How does a small helical protein grip a surface where nonpolar side chains lie among amides, hydroxyls, charges and exposed backbone? That is the problem posed by this site on the IclR-ED domain of the Escherichia coli DNA-binding transcriptional repressor YiaJ. A binder must cover the greasy parts while offering partners to the polar groups it takes away from water.

Target sequence: IIHIAAPHLEALNIATGETINFSSREDDHAILIYKLEPTTGMLRTRAYIGQHMPLYCSAMGKIYMAFGHPDYVKSYWESHQHEIQPLTRNTITELPAMFDELAHIRESGAAMDREENELGVSCIAVPVFDIHGRVPYAVSISLSTSRLKQVGEKNLLKPLRETAQAISNELGF

Starting minibinder, 73 residues: NDESDEGLTPAEKAYKARFRRAMQERYAFLMEAAKNNIEEYAEKGEEEEVEEQMEYAKQYTLEFEAVMKALSQ

In silico complex, binder last:
């Protein structure tokens, strides 16, 4: 998969200059499997390849929850409630609020991490579909919130969606 | 061909060409983003945001010119 995705992810990194993340879903975590460092921004995120990321507090994690099995989110919350922490004042820690967030994500096809994991950092994520219409992978752009405001969400989302679409096409979707 | 390429190996020329193309793509993206933002903010009557985006566009232009000048040396 990384061999298939890397050229597309590299083109996105070159064009935007921003941090690009590529993850796979493993049970109750997102695993970062490919990362491209920013080429123009000053922000370097702490994420590393092989890192297991909780689903509730990341844009890619919310993609997996939104496009996974319908009953999974409640089960996740029940199993991990003791680990769900308000990492910032923006972290979604309540199940009803997460249901609302995921409904918006399903409607738009994209997830935002609006300083939910770390103040000053925002992320945009989109799903990668396989031939069966499942979401085994996700792609994200991470940058400072101020730079996100400077460039504009819509301007980043467009090439991000195109990138994910190209990878999904190669997977048969 | 640019005289700044004189004496470069084929590998060095190829690297320089790839880097030039990457910067062209990056600054084209940033300029289009600024244009889109200016249009959106102007339509909404958000004059301060328009001015801010115009300043970013000037910054992108200066940065791109500096990079292209450096590649010519």
């Amino acid at each position: 998969i990384i061999h298939i995705a890397a050229p597309h992810l590299e083109a996105l990194n070159i064009a935007t200059g921003e941090t690009i993340n590529f993850s796979s879903r493993e049970d109750d975590h997102a695993i970062l499997i490919y990362k491209l460092e920013p080429t123009t921004g000053m922000l370097r995120t702490r994420a590393y390849i092989g890192q297991h990321m909780p689903l509730y507090c990341s844009a890619m994690g919310k993609i997996y929850m939104a496009f996974g099995h319908p009953d999974y989110v409640k089960s996740y919350w029940e199993s991990h409630q003791h680990e769900i922490q308000p990492l910032t004042r923006n972290t979604i820690t309540e199940l009803p609020a997460m249901f609302d967030e995921l409904a918006h994500i399903r409607e738009s096809g994209a997830a935002m991490d609006r300083e939910e994991n770390e103040l000053g950092v925002s992320c945009i994520a989109v799903p990668v579909f396989d031939i069966h219409g499942r979401v085994p992978y996700a792609v994200s752009i991470s940058l400072s919130t101020s730079r996100l405001k400077q460039v504009g969400e819509k301007n980043l989302l467009k090439p991000l969606r195109e990138t994910a679409q190209a990878i999904s096409n190669e997977l048969g979707f | 061909n640019d005289e700044s390429d004189e004496g470069l190996t084929p590998a060095e020329k190829a690297y320089k060409a790839r880097f030039r193309r990457a910067m062209q793509e990056r600054y084209a993206f940033l300029m289009e983003a600024a244009k889109n933002n200016i249009e959106e903010y102007a339509e909404k009557g958000e004059e301060e945001e328009v001015e801010e985006q115009m300043e970013y566009a000037k910054q992108y232009t200066l940065e791109f010119e500096a990079v292209m000048k450096a590649l010519s040396q």

All structures and binding effects here are computed, not measured. At the start, binder helix 1 reaches from target Ile14 and Thr40 to Lys154 and Asn155, while helix 2 meets target Gln150. Each variant makes one replacement in the best design so far, the current lead, and is compared with it.

Predicted binding with asparagine in place of binder Tyr56 worsens sharply. The tyrosine, on helix 2, rests against target Gln150, and without it the binder cannot be placed reliably. A short amide probably cannot supply the broad surface of a ring.

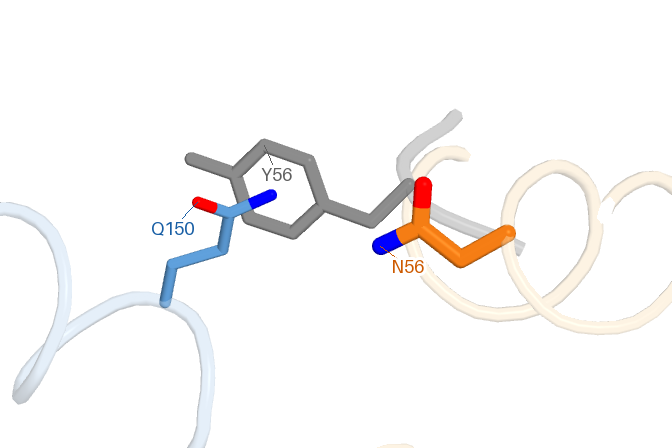
Asparagine (orange) in place of binder Tyr56 (gray), with target Gln150 in blue. These views use one predicted model apiece and draw its polar contacts as dashes; the discussion ignores those that don't recur across predictions.

Once alanine is introduced in place of binder Asn37, the modelled interaction weakens. From helix 1, the asparagine hydrogen-bonds to target Asn155 and the backbone of Gln150 and Val151. A methyl group cannot make such bonds, which may explain the loss, though the variant's pose is uncertain.

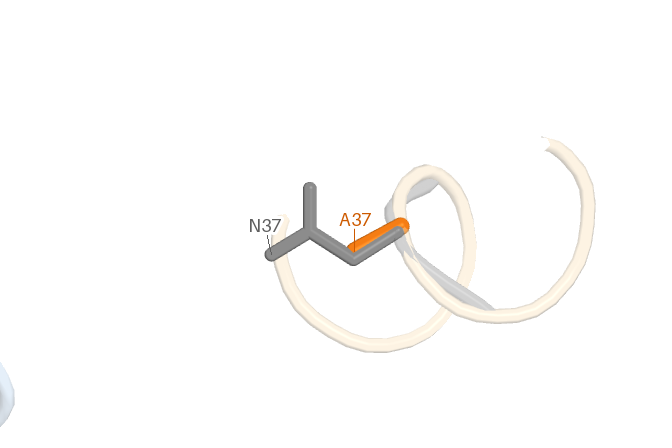
Alanine in place of binder Asn37, with the old binder overlaid on the new pose and no target residue near enough to draw.

Isoleucine in place of binder Tyr56 greatly reduces predicted affinity. No dependable pose emerges to show whether it reaches target Gln150 as the ring does. Taken with the asparagine variant, this suggests that the position needs tyrosine's shape or reach, and that nonpolar character alone is insufficient.

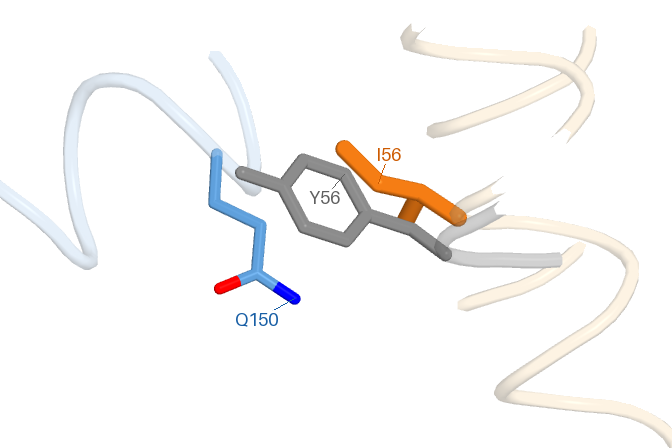
Isoleucine in place of binder Tyr56, with target Gln150.

For isoleucine in place of binder Phe29, the computed verdict is strongly unfavorable. This helix 1 ring nestles among target Thr16, Val151, Asn155, Leu156 and Pro159. The variant's placement is unresolved, but a smaller, branched side chain plausibly fails to span that patch.

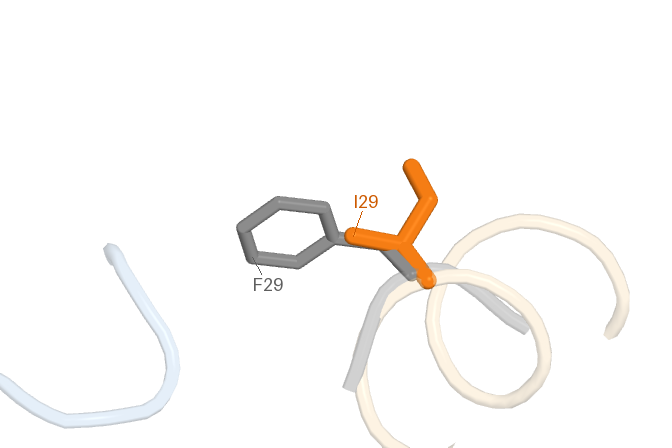
Isoleucine in place of binder Phe29, with the old binder overlaid on the new pose and no target residue near enough to draw.

With serine in place of binder Ala33, the hold on the target is expected to loosen greatly. The alanine, on helix 1, lies against target Asn155 and hydrogen-bonds to it through the binder backbone. Serine yields no trustworthy pose. Its hydroxyl may crowd this close approach or be costly to bury.

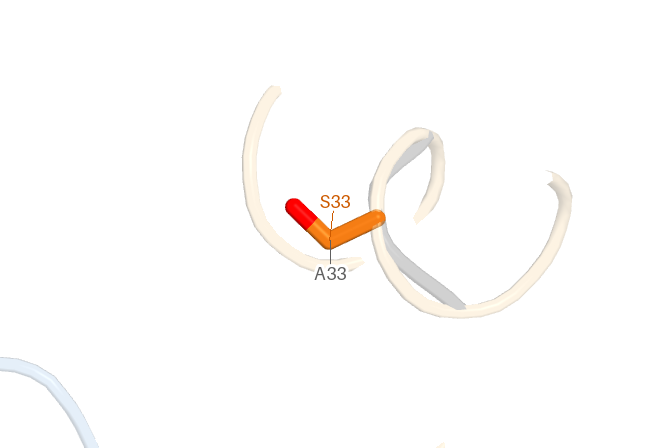
Serine in place of binder Ala33, with the old binder overlaid on the new pose and no target residue near enough to draw.

Predicted binding with isoleucine in place of binder Glu25 improves greatly. The glutamate, on helix 1, only grazes target Ile14 and Ala15, whereas isoleucine settles against both, and binder Arg26 gains contact with target Thr16. Hydrocarbon probably suits these nonpolar neighbors better than a carboxylate, which prefers water. This variant becomes the current lead.

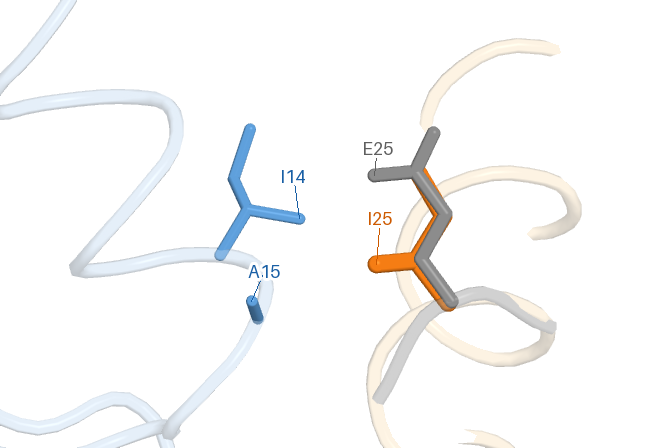
Isoleucine in place of binder Glu25, with target Ile14 and Ala15.

Once histidine is introduced in place of binder Asn37, the modelled interaction weakens severely. In the current lead, the amide bonds to target Asn155 and the Val151 backbone, while the variant has no reliable arrangement. Histidine can also form hydrogen bonds, so its bulk or geometry may be the obstacle.

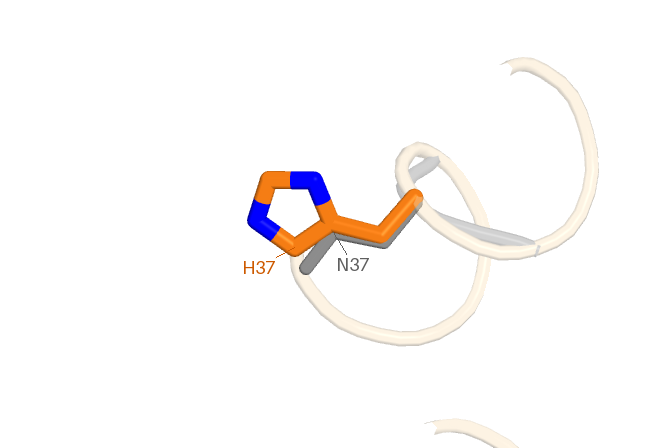
Histidine in place of binder Asn37, with the old binder overlaid on the new pose and no target residue near enough to draw.

Asparagine in place of binder Gln53 is roughly neutral for predicted affinity. The glutamine reaches from helix 2 to hydrogen-bond with the backbone of target Gln150, a residue the shorter amide merely brushes. That bond appears to contribute little, and the current lead stays.

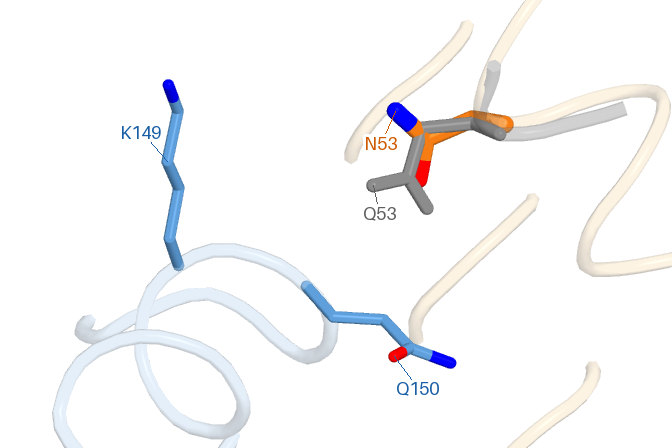
Asparagine in place of binder Gln53, with target Lys149 and Gln150.

For tryptophan in place of binder Phe29, the computed verdict is strongly unfavorable. Phenylalanine now contacts target Ala15, Thr16, Val151, Asn155 and Leu156, and the variant cannot be positioned with confidence. The larger ring may be hard to accommodate as this particular lead sits on the target.

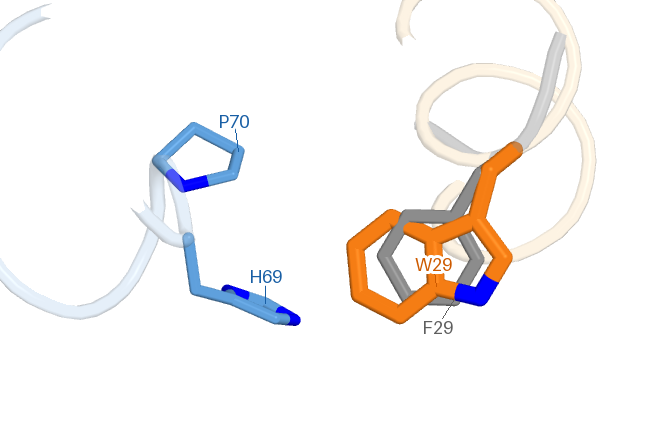
Tryptophan in place of binder Phe29, with the old binder overlaid on the new pose and target His69 and Pro70 drawn.

With serine in place of binder Tyr60, the grip on the target is expected to stay about the same. This helix 2 position trades a hydrogen bond to target Gln150 for a glancing touch. Elsewhere, binder Glu52 gains a salt bridge to target Lys149, and binder Arg26 no longer nestles against target Thr16 and Gly17. These changes may offset one another. The current lead keeps tyrosine.

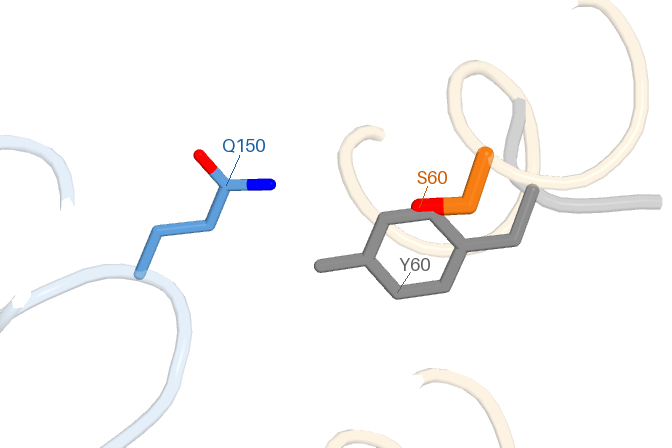
Serine in place of binder Tyr60, with target Gln150.

Predicted binding with arginine in place of binder Glu51 holds about level. Neither side chain engages the target consistently from this spot on helix 2, which may be why reversing the charge matters little. Binder Arg26 gains a salt bridge to target Glu18 without evident benefit, and the replacement is not kept.

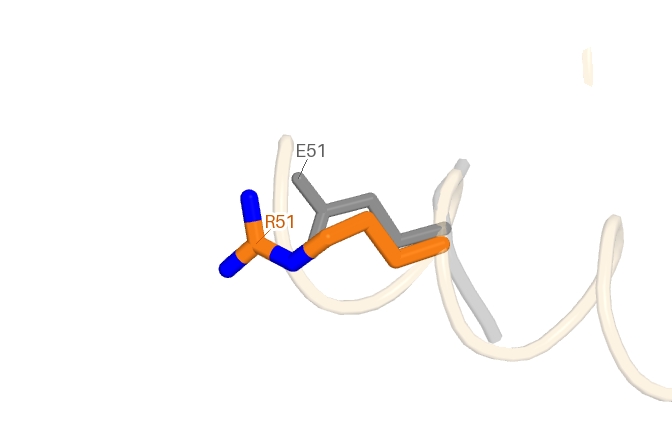
Arginine in place of binder Glu51, with no target residue near enough to draw.

Once glutamine is introduced in place of binder Arg26, the modelled interaction weakens. The arginine, on helix 1, lies against target Thr16, Gly17 and Thr40 and bonds to Thr40 and the Thr16 backbone, but sits near the like charge of target Arg147. Glutamine covers the same residues without that charge, bonding to target Thr39, Thr40 and the backbone of Ile14 and Thr40. Binder Ala22 and Tyr27 also gain contact with target Ile14 and Thr40, respectively. These contacts do not explain the decline.

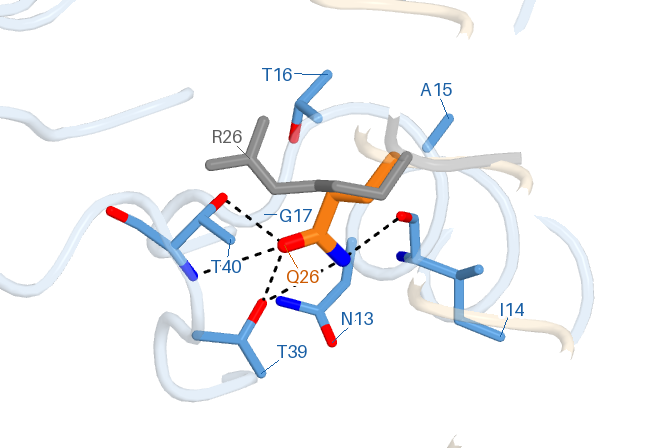
Glutamine in place of binder Arg26, with target Asn13 through Gly17, Thr39 and Thr40.

Leucine in place of binder Val67 is essentially neutral for predicted affinity. Neither residue makes lasting contact with the target from helix 2, so the extra carbon presumably has nothing there to act on. The current lead is unchanged.

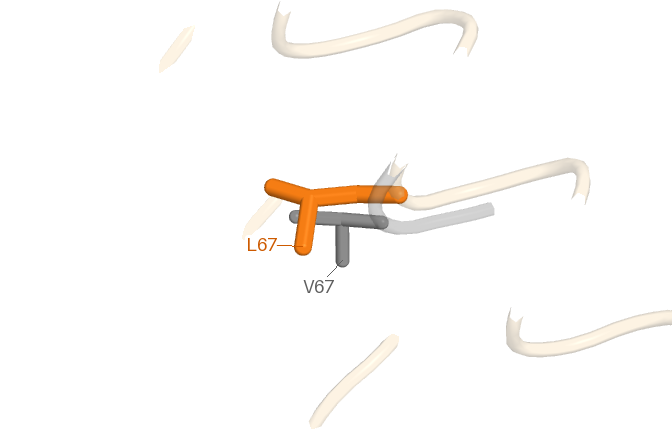
Leucine in place of binder Val67, with no target residue near enough to draw.

For alanine in place of binder Tyr15, the computed verdict is favorable. This helix 1 position has no persistent target contact before or after, so the interface offers no explanation. Alanine favors helices and might steady this one, but that is conjecture. The variant, which retains Ile25, becomes the current lead.

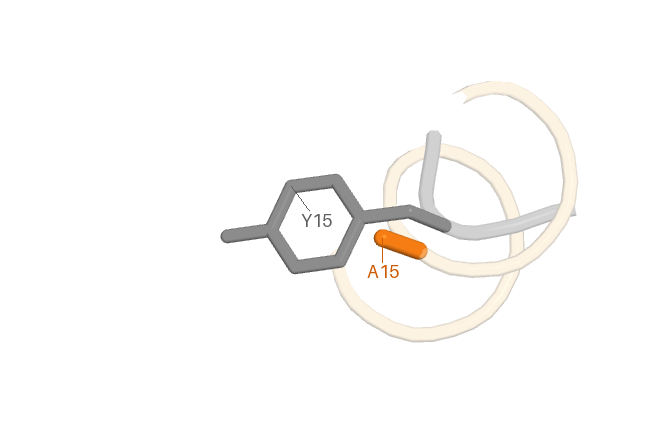
Alanine in place of binder Tyr15, with no target residue near enough to draw.

With asparagine in place of binder Arg26, the hold on the target is expected to tighten. In the current lead, arginine bonds to target Thr39 and the backbone of Ile14 and Ala15, and lies against Thr16 and Gly17. Asparagine bonds to the backbone of target Ala15 and Thr16 and both bonds to and rests on Thr40, which binder Tyr27 now touches too. Since glutamine also removes the charge yet fares worse, the shorter amide's fit is a likelier cause, although the two enter different leads. This variant becomes the current lead.

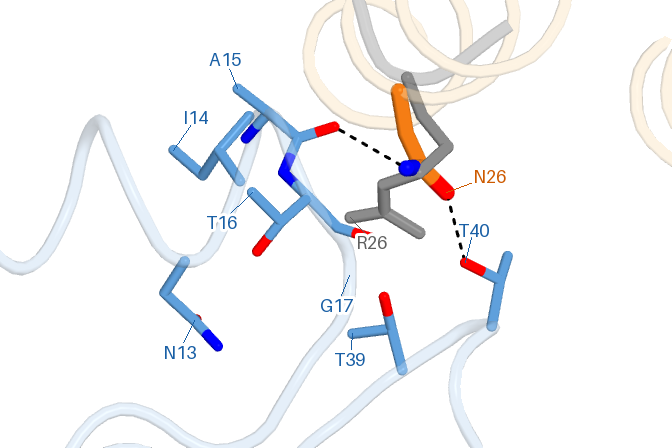
Asparagine in place of binder Arg26, with target Asn13 through Gly17, Thr39 and Thr40.

Predicted binding with tryptophan in place of binder Phe29 holds about level this time. Both rings contact target Ala15, Thr16, Val151, Asn155 and Leu156, and phenylalanine stays. Since the earlier tryptophan variant, the binder has acquired Ala15 and Asn26. Either or both may let it accommodate the larger ring, a reminder that a replacement's effect depends on the surrounding sequence.

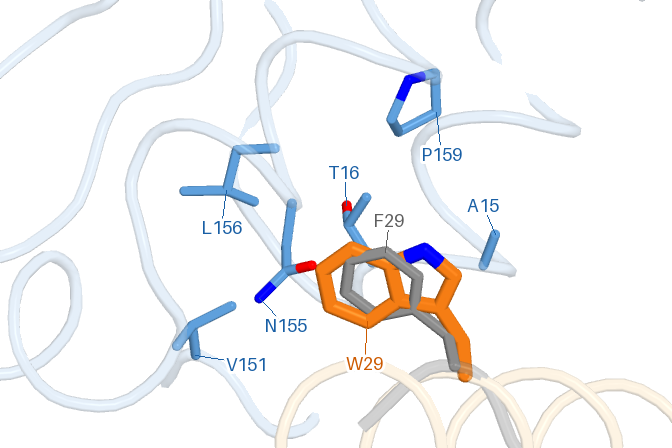
Tryptophan in place of binder Phe29, with target Ala15, Thr16, Val151, Asn155, Leu156 and Pro159.

The best design overall carries alanine in place of Tyr15, isoleucine in place of Glu25 and asparagine in place of Arg26. Its predicted binding is far better than that of the start, and its interface is modelled with confidence.

Final sequence: NDESDEGLTPAEKAAKARFRRAMQINYAFLMEAAKNNIEEYAEKGEEEEVEEQMEYAKQYTLEFEAVMKALSQ

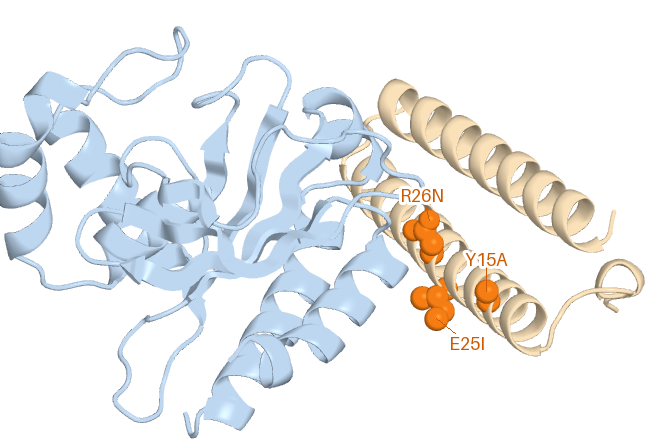
The whole final complex, with the target pale blue, the binder pale orange and side chains that differ from the start as orange spheres.

The predictions favor a binder whose first helix carries most of the interface. It should offer a nonpolar side chain such as Ile25 to target Ile14 and Ala15, and an aromatic ring at position 29 to the patch around target Val151 and Leu156, with phenylalanine the dependable choice. Compact amides suit the polar flanks: binder Asn26 for target Thr40 and the backbone of Ala15 and Thr16, and binder Asn37 for target Asn155 and the Val151 backbone. Binder Ala33 fits closely against target Asn155. Binder Asn36 and Glu40 also reach target Asn155 and Lys154, respectively, but no variant tests them. On helix 2, the Tyr56 ring against target Gln150 appears to matter more than the hydrogen bonds of binder Gln53 or Tyr60. Away from the interface, alanine is preferred to tyrosine at binder position 15.

In the binder, the predictions argue against glutamate at 25, glutamine at 26, isoleucine at 29, serine at 33, alanine or histidine at 37, and asparagine or isoleucine at 56. Tryptophan at 29 is at best tolerated, and only in a suitable background.